The site on ribosomal protein L7Ae poses a problem of mixed chemistry. Aliphatic side chains lie among charged ones, across helices, loops and an exposed strand, so a binder must cover nonpolar surface while accommodating polar groups that would otherwise bond to water. The binder here is a nanobody. Every structure and binding effect described is computed, and none is measured.

Target sequence: MNSNISFLGIITKAGKVVSGDESVLDTIRSGKAKLVLVASDASDNTIKKYTDKCSYYKVDIKVVSTKEELGMLTGTSIRAVVAIVDENMANTLKSKIEKV

Starting nanobody: QVQLQESGGGLVQAGGSLRLSCTYSGQKSRILAMGWFRQAPGKERETVATIFLVTDPTQYADAVKGRFTISRDNAKDTVYLEMNSLKPEDTAVYYCASQRRGSPASYFANWGQGTQVTVSS

Folding the sequences together gives this model.
Amino acid sequence: MNSNISFLGIITKAGKVVSGDESVLDTIRSGKAKLVLVASDASDNTIKKYTDKCSYYKVDIKVVSTKEELGMLTGTSIRAVVAIVDENMANTLKSKIEKV
Amino acid sequence: QVQLQESGGGLVQAGGSLRLSCTYSGQKSRILAMGWFRQAPGKERETVATIFLVTDPTQYADAVKGRFTISRDNAKDTVYLEMNSLKPEDTAVYYCASQRRGSPASYFANWGQGTQVTVSS
């Protein structure tokens, strides 16, 4: 299947992805998060939570994909939220998402 | 399927204002977000503004912050783009698009036909 977020798998192999609710929140608050992805099948409360947090801390966020796909690309089974901590890789992924 | 119809484009002088409208119909319960995008001649399509239909978070491109406002009227199944302080650089075809909840890898995948906005100096 052709996926506009498949580059996330490369970012994971480079060790530049943080996943898990508390780890991603800490990464946002500390300024290390360069892009946050939230699954589009996450709950409305989850989407609002991360959108509000990213707005407050001025972090880029995209709501895309599914929990299953984010999990698979980051080496887990299901994942609602991930953060990318490398600026260049985050900008590359953001560009690929937006070229749909 | 979601059907999208844009309106409100036209010719306006620099410094002027326009209001774009996008009506949506069909499988509305699957819509997560709506957005406005634009494509100028010789350039790639870019995000202008997005809005989530249930909880209202908005996002704007840097180039339009403070000048453009996205809003929605759920009673009319309509999303608006209020464009103020228009510049010639805003000249483009403006597209309304929807993002479906739970779509693998898709960001915004369902598009209207577009409406031309031309800003003259």

Numbering is sequential along each chain and follows no antibody scheme. At the start, the binder's CDR2 loop lies along the target helix bearing Asp44, Ile47, Lys48 and Thr51. CDR3 reaches from the target's Ser40 loop, across the strand around Val63, to Ile97 and Glu98. Each design is made from the running best, initially this nanobody, and compared with it.

## Design 1: positions 54 and 99

The prediction for Val54→Arg/Gln99→Tyr is a large setback. Beforehand, Val54 in CDR2 rests against target Asp44, and Gln99 in CDR3 hydrogen-bonds to the backbone of target Val63. The variant has no reliable bound arrangement. Both replacements are bulkier and may crowd the interface, but their effects cannot be separated.

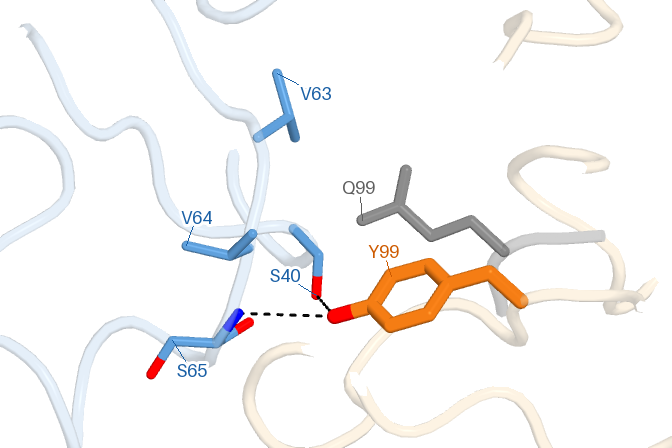
Gln99→Tyr is shown near target Ser40, Val63 and Ser65, with the old side chain gray, the new one orange and target residues blue. Dashes in these pictures mark polar contacts in a single prediction; the text follows the consensus of the predictions, so the two can differ.

## Design 2: positions 101 and 104

Predicted binding after Arg101→Thr/Pro104→His is greatly reduced. In CDR3, Arg101 forms a salt bridge with target Asp44 and bonds to the backbone of target Ala42, while Pro104 meets target Thr66. Threonine cannot supply the charge, and histidine lacks proline's rigidity. Either loss might explain why the variant cannot be placed with confidence.

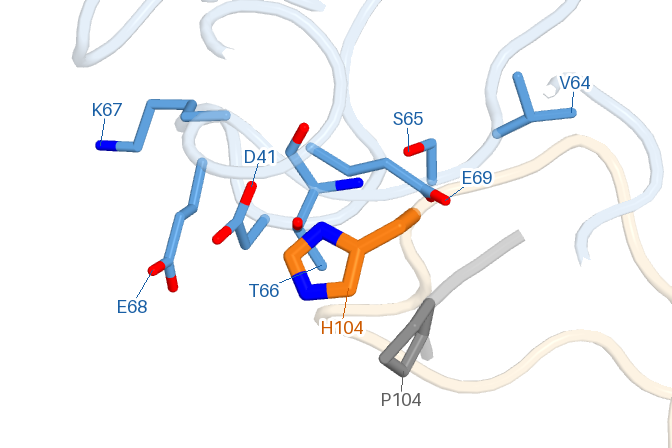
Pro104→His is overlaid on the earlier pose, near target Asp41, Ser65 and Thr66.

## Design 3: positions 54 and 57

Should Val54→Leu/Pro57→Val be made, recognition of the target is expected to improve. In CDR2, Leu54 keeps valine's contact with target Asp44 and extends to Ile47 and Lys48. Val57 keeps proline's contact with target Thr51 and adds Ser55. Binder Thr55 gains a hydrogen bond to target Thr51, although binder Leu32 and Phe52 part from target Ser40 and Ile47, respectively. Fuller coverage of the helix plausibly outweighs those losses, and both substitutions are carried forward.

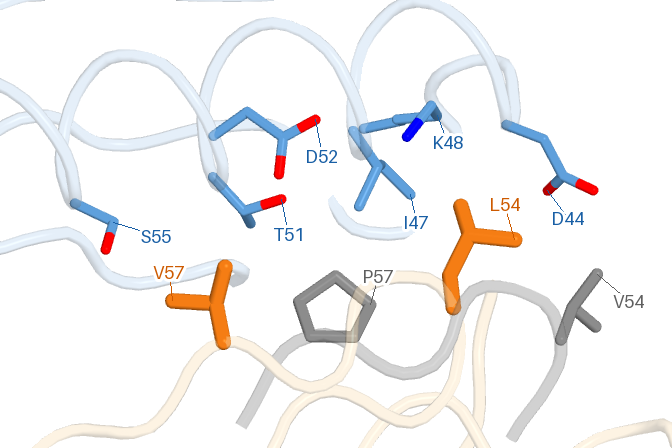
Val54→Leu/Pro57→Val is shown with target Asp44, Ile47, Lys48, Thr51 and Ser55.

## Design 4: position 52

The Phe52→Tyr substitution reduces predicted affinity. Phe52 in CDR2 sits against target Thr51, Ile61 and Val63. Tyrosine keeps the Thr51 and Val63 contacts and hydrogen-bonds to the Val63 backbone, but loses Ile61. A hydroxyl must shed water to enter an interface, and the new bond may not repay both that cost and the lost packing. Phenylalanine stays.

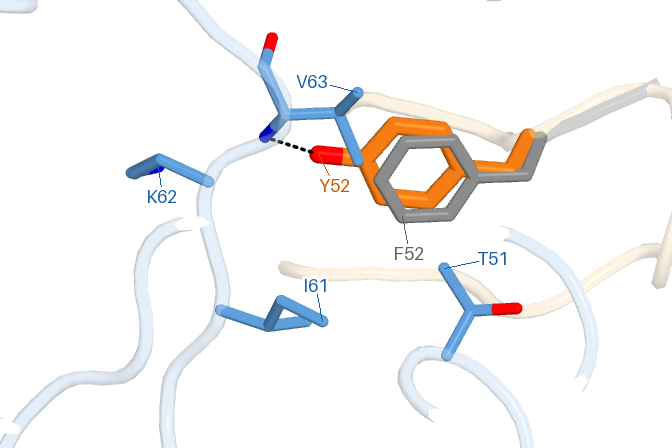
Phe52→Tyr is shown with target Thr51, Ile61 and Val63.

## Design 5: positions 52 and 104

Once Phe52→Tyr/Pro104→Asn is introduced, the modelled interaction weakens. Tyr52 again trades packing against target Ile61 for a bond to the Val63 backbone. In CDR3, Asn104 touches target Thr66 as proline does. Tyrosine alone is already unfavorable, and asparagine does not rescue it, so neither is kept.

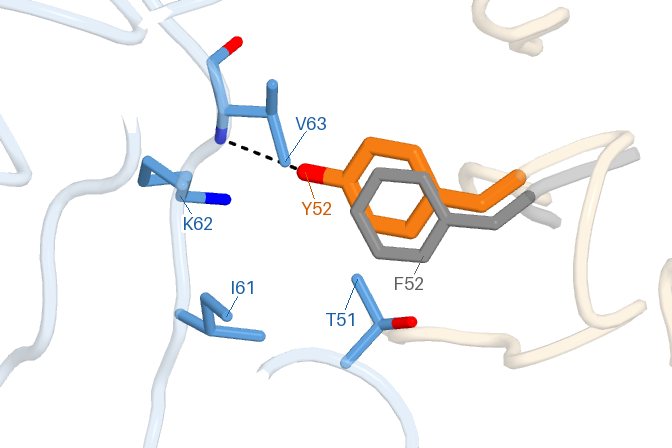
Phe52→Tyr appears beside target Thr51, Ile61, Lys62 and Val63.

## Design 6: positions 52 and 59

For Phe52→Tyr/Gln59→Tyr, the computed result is a severe setback. Besides altering the ring that covers target Thr51, Ile61 and Val63, this pair removes the CDR2 glutamine that bonds to the Ile61 backbone. No dependable complex emerges. The decline exceeds that of Phe52→Tyr alone, suggesting that a ring replaces the flexible amide poorly, at least in this combination.

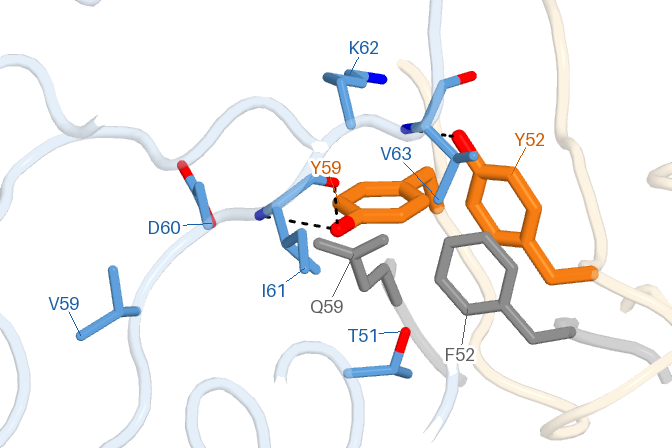
Phe52→Tyr/Gln59→Tyr is shown with target Thr51, Asp60, Ile61 and Val63.

## Design 7: positions 106 and 107

Binding after Ser106→Ile/Tyr107→Trp is predicted to improve. In CDR3, Ser106 has no steady partner, whereas isoleucine reaches target Val100, which binder Trp111 relinquishes. Trp107 gives up tyrosine's hydrogen bond to target Lys62 but still lies against Lys62, Val64, Ile97 and Glu98. Added nonpolar surface probably suits this patch, though neither substitution can be credited alone. Both enter the running best.

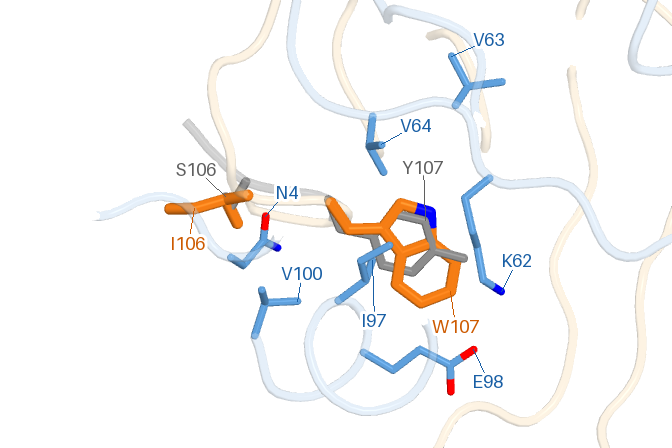
Ser106→Ile/Tyr107→Trp is shown with target Lys62, Val64, Ile97, Glu98 and Val100.

## Design 8: positions 52 and 54

With Phe52→Asn/Leu54→Phe, recognition is expected to deteriorate sharply. Asparagine removes the CDR2 ring covering target Thr51, Ile61 and Val63, while phenylalanine puts a ring where leucine fits against target Asp44, Ile47 and Lys48. The variant's placement is uncertain, so lost packing and crowding remain only possible causes.

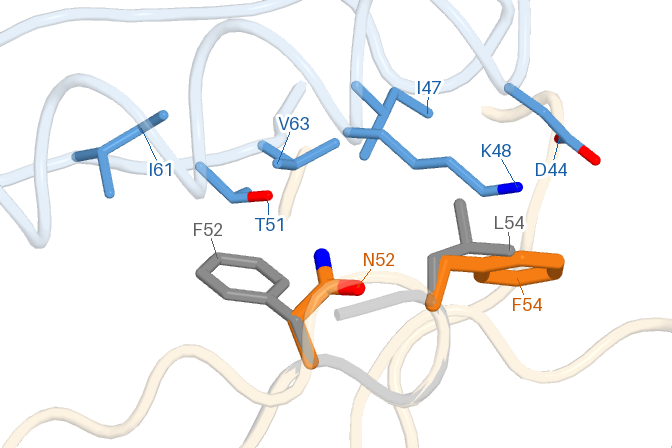
Phe52→Asn/Leu54→Phe is overlaid on the earlier pose, near target Asp44, Ile47, Thr51 and Val63.

## Design 9: positions 101 and 107

The Arg101→Tyr/Trp107→Phe pair greatly reduces predicted affinity. In CDR3, Tyr101 leans on target Ile47, but arginine's salt bridge to target Asp44 is gone. Phe107 retains target Lys62, Ile97 and Glu98 yet falls short of Val64. Binder Glu44 gains a salt bridge with target Lys99, and binder Trp111 regains target Val100, apparently too little to offset the lost charge and smaller ring.

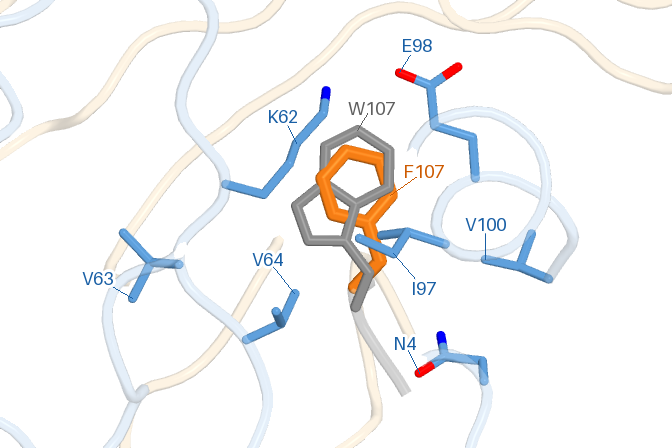
Trp107→Phe is shown with target Lys62, Val64, Ile97 and Glu98.

## Design 10: positions 30 and 99

Once Arg30→Ser/Gln99→Leu is introduced, the computed interaction strengthens. Position 30 in CDR1 makes no lasting contact with either side chain. In CDR3, Leu99 packs against target Val63 in place of glutamine's bond to its backbone. Binder Ile106 gains contact with target Ile5 and a backbone-to-backbone hydrogen bond with target Ser65. Meanwhile binder Val57 leaves target Thr51, and the backbone of binder Ser103 loses its bond to target Ser40. CDR3 may seat better around leucine, although a contribution from Ser30 cannot be excluded. Both are carried forward.

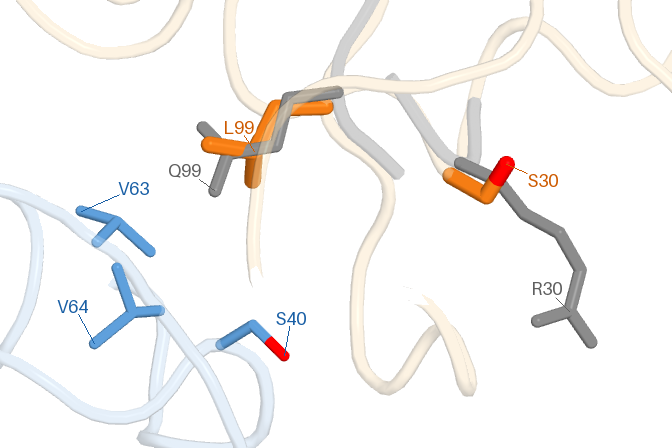
Arg30→Ser/Gln99→Leu is shown with target Ser40, Val63 and Val64.

## Design 11: positions 59 and 103

Gln59→Val/Ser103→His amounts to a predicted setback. Valine's side chain cannot reproduce the CDR2 glutamine's bond to the backbone of target Ile61, and it finds no other steady contact. The binder's framework Thr47 also loses a hydrogen bond to target Glu98. Position 103 in CDR3 only grazes target Ser40 before and after, so the lost bonds are the likelier explanation.

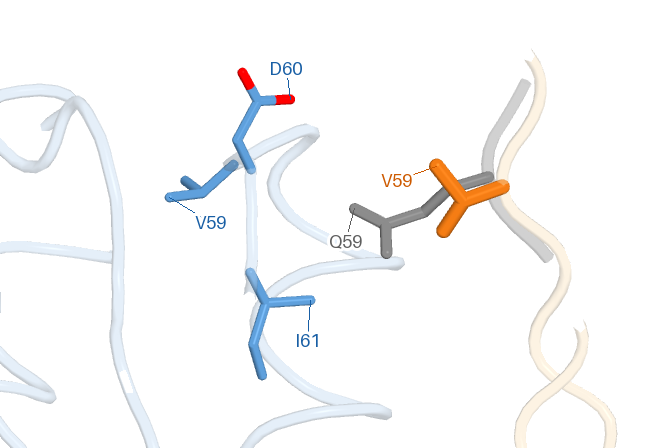
Gln59→Val is shown with target Val59, Asp60 and Ile61.

## Design 12: positions 52 and 107

Modelled binding after Phe52→Thr/Trp107→Arg is much reduced. CDR2 loses its ring against target Thr51, Ile61 and Val63, and CDR3 its ring against the patch around target Val64 and Ile97. No trustworthy pose remains. A small polar residue and a flexible cation presumably cover these surfaces poorly.

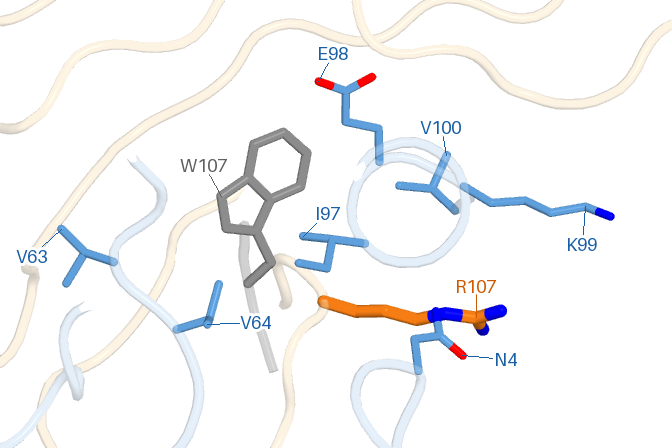
Trp107→Arg is shown with target Val64, Ile97, Glu98 and Val100.

## Design 13: position 53

Should Leu53→Met be made, recognition is predicted to continue about unaltered. Although it lies between contacting residues in CDR2, position 53 engages the target steadily as neither leucine nor methionine, which probably explains the indifference. The running best keeps leucine.

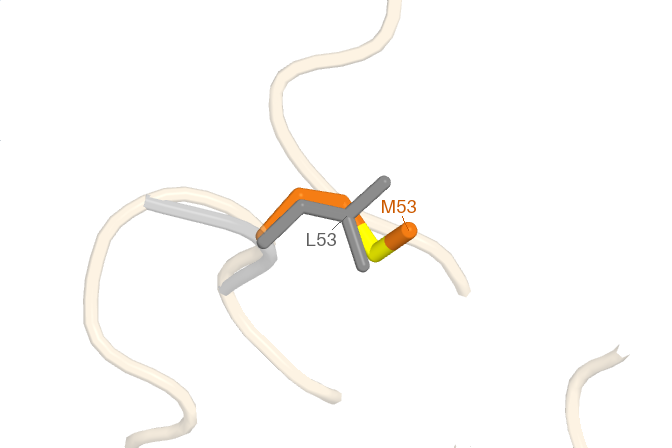
Leu53→Met is shown, with no target residue close enough to draw.

## Design 14: positions 101 and 102

The Arg101→Thr/Gly102→Ala pair sharply lowers computed affinity. Threonine removes the CDR3 arginine's links to target Asp44 and the Ala42 backbone. Gly102 uses its own backbone to hydrogen-bond with target Ser40, a close approach that even a methyl group might obstruct. The variant has no well-defined pose, and alanine's share in the decline is unknown.

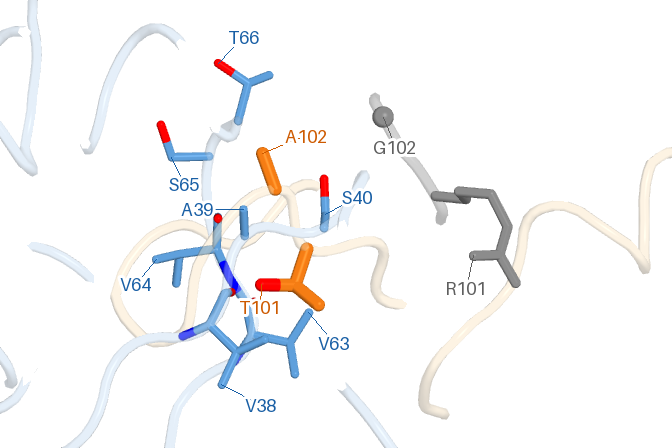
Arg101→Thr/Gly102→Ala is overlaid on the earlier pose, near target Ala39, Ser40, Val63 and Ser65.

## Design 15: position 33

Once Ala33→Glu is introduced, the predicted interaction strengthens. Alanine at this CDR1 position has no steady contact, and glutamate merely brushes target Val63. No salt bridge appears, and the contacts do not explain the gain. Glu33 joins the running best.

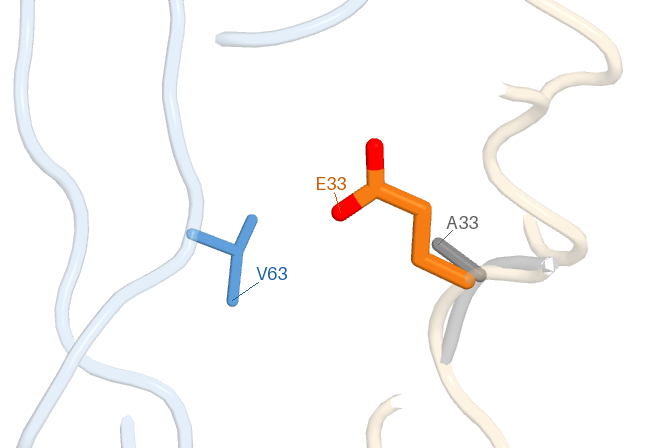
Ala33→Glu is shown with target Val63.

## Design 16: positions 54 and 107

The prediction for Leu54→Thr/Trp107→Met is a major setback. Leu54 in CDR2 spans target Asp44, Ile47 and Lys48, while Trp107 in CDR3 covers target Lys62, Val64, Ile97, Glu98 and Val100. Both replacements offer less nonpolar surface, which may be why the variant finds no convincing position on the target.

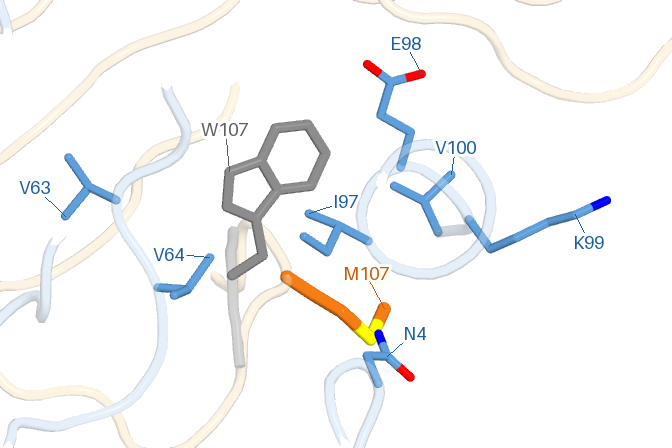
Trp107→Met is shown with target Val64, Ile97, Glu98 and Val100.

## Design 17: positions 54 and 106

Computed binding after Leu54→Gly/Ile106→Asn falls steeply. In CDR2, leucine's packing along the helix dwindles to a faint contact with target Lys48. In CDR3, Ile106 meets target Asn4, Ile5 and Ile97 and pairs with the Ser65 backbone, whereas asparagine only skims Asn4. Binder Thr47 also loses its bond to target Glu98. Binder Arg101 and Ser103 recover hydrogen bonds to target Ala42 and Ser40, respectively, but these seem a poor exchange for the packing.

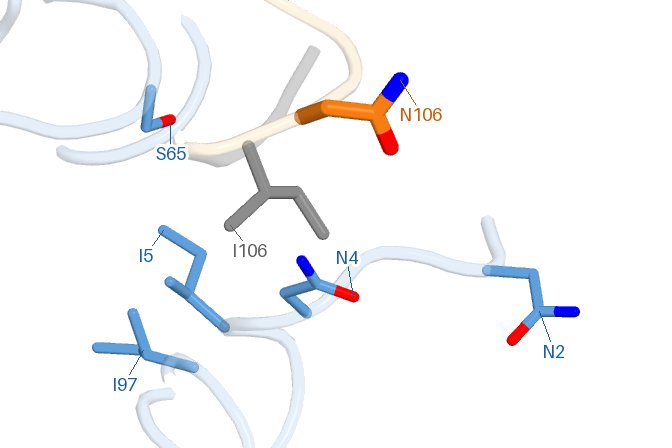
Ile106→Asn is shown with target Asn4, Ile5, Ser65 and Ile97.

## Design 18: positions 57 and 102

Should Val57→Asp/Gly102→Gln be made, recognition is expected to deteriorate severely. Aspartate puts a charge where Val57 in CDR2 rests on target Ser55, and glutamine adds a side chain where the CDR3 backbone bonds to target Ser40. Charge burial or crowding could be responsible, but the new complex is too uncertain to tell.

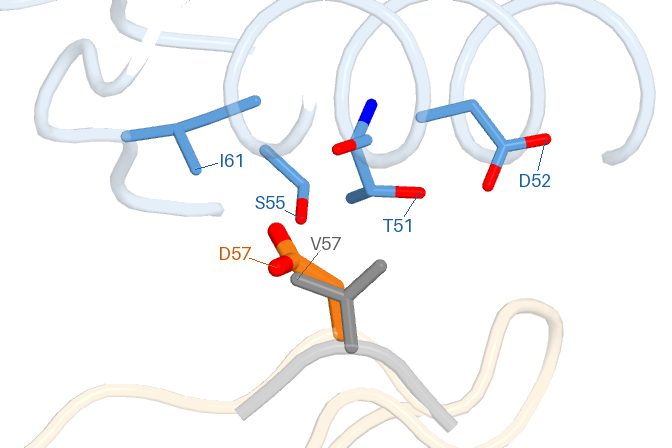
Val57→Asp is overlaid on the earlier pose, near target Thr51, Asp52 and Ser55.

## What the target favors

The best design overall is design 15, which carries Arg30→Ser/Ala33→Glu/Val54→Leu/Pro57→Val/Gln99→Leu/Ser106→Ile/Tyr107→Trp. It is predicted to bind far better than the starting nanobody, and its interface is modelled with confidence.

Final sequence: QVQLQESGGGLVQAGGSLRLSCTYSGQKSSILEMGWFRQAPGKERETVATIFLLTDVTQYADAVKGRFTISRDNAKDTVYLEMNSLKPEDTAVYYCASLRRGSPAIWFANWGQGTQVTVSS

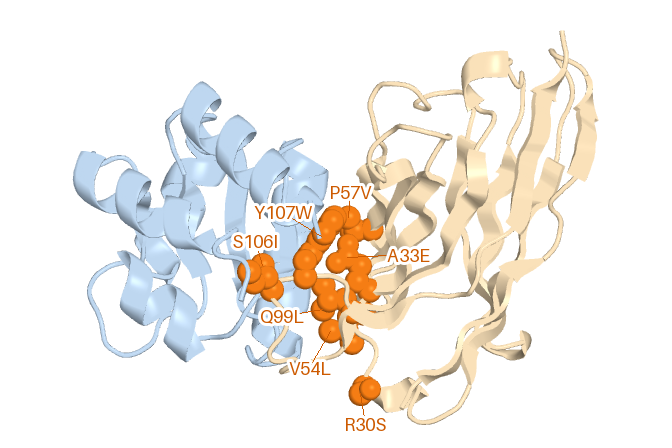
The final complex is shown with the target pale blue, the binder pale orange and the side chains that differ from the start as orange spheres.

The predictions favor nonpolar packing on both sides of the target's strand. In CDR2, this means phenylalanine at 52 against target Thr51, Ile61 and Val63, with aliphatic Leu54 and Val57 along the helix. In CDR3, it means Leu99 on target Val63, Ile106 against target Asn4, Ile5 and Ile97, and a broad ring at 107 over target Val64 and its neighbors. Glutamate is favored at binder position 33, for unclear reasons.

They also favor retaining the binder's specific polar links: the charge of Arg101 for target Asp44, the amide of Gln59 for the backbone of target Ile61, the unhindered backbone of Gly102 for target Ser40, and the hydrogen bonds of Thr55 and Thr47 to target Thr51 and Glu98.

The substitutions to avoid are polar ones at binder position 52, small or polar ones at 54 and 106, a lesser ring or none at 107, and any that remove those links. Most of these preferences rest on paired substitutions and are less certain for each position alone. The isolated case of Phe52→Tyr shows that a design can gain a hydrogen bond and still lose predicted affinity.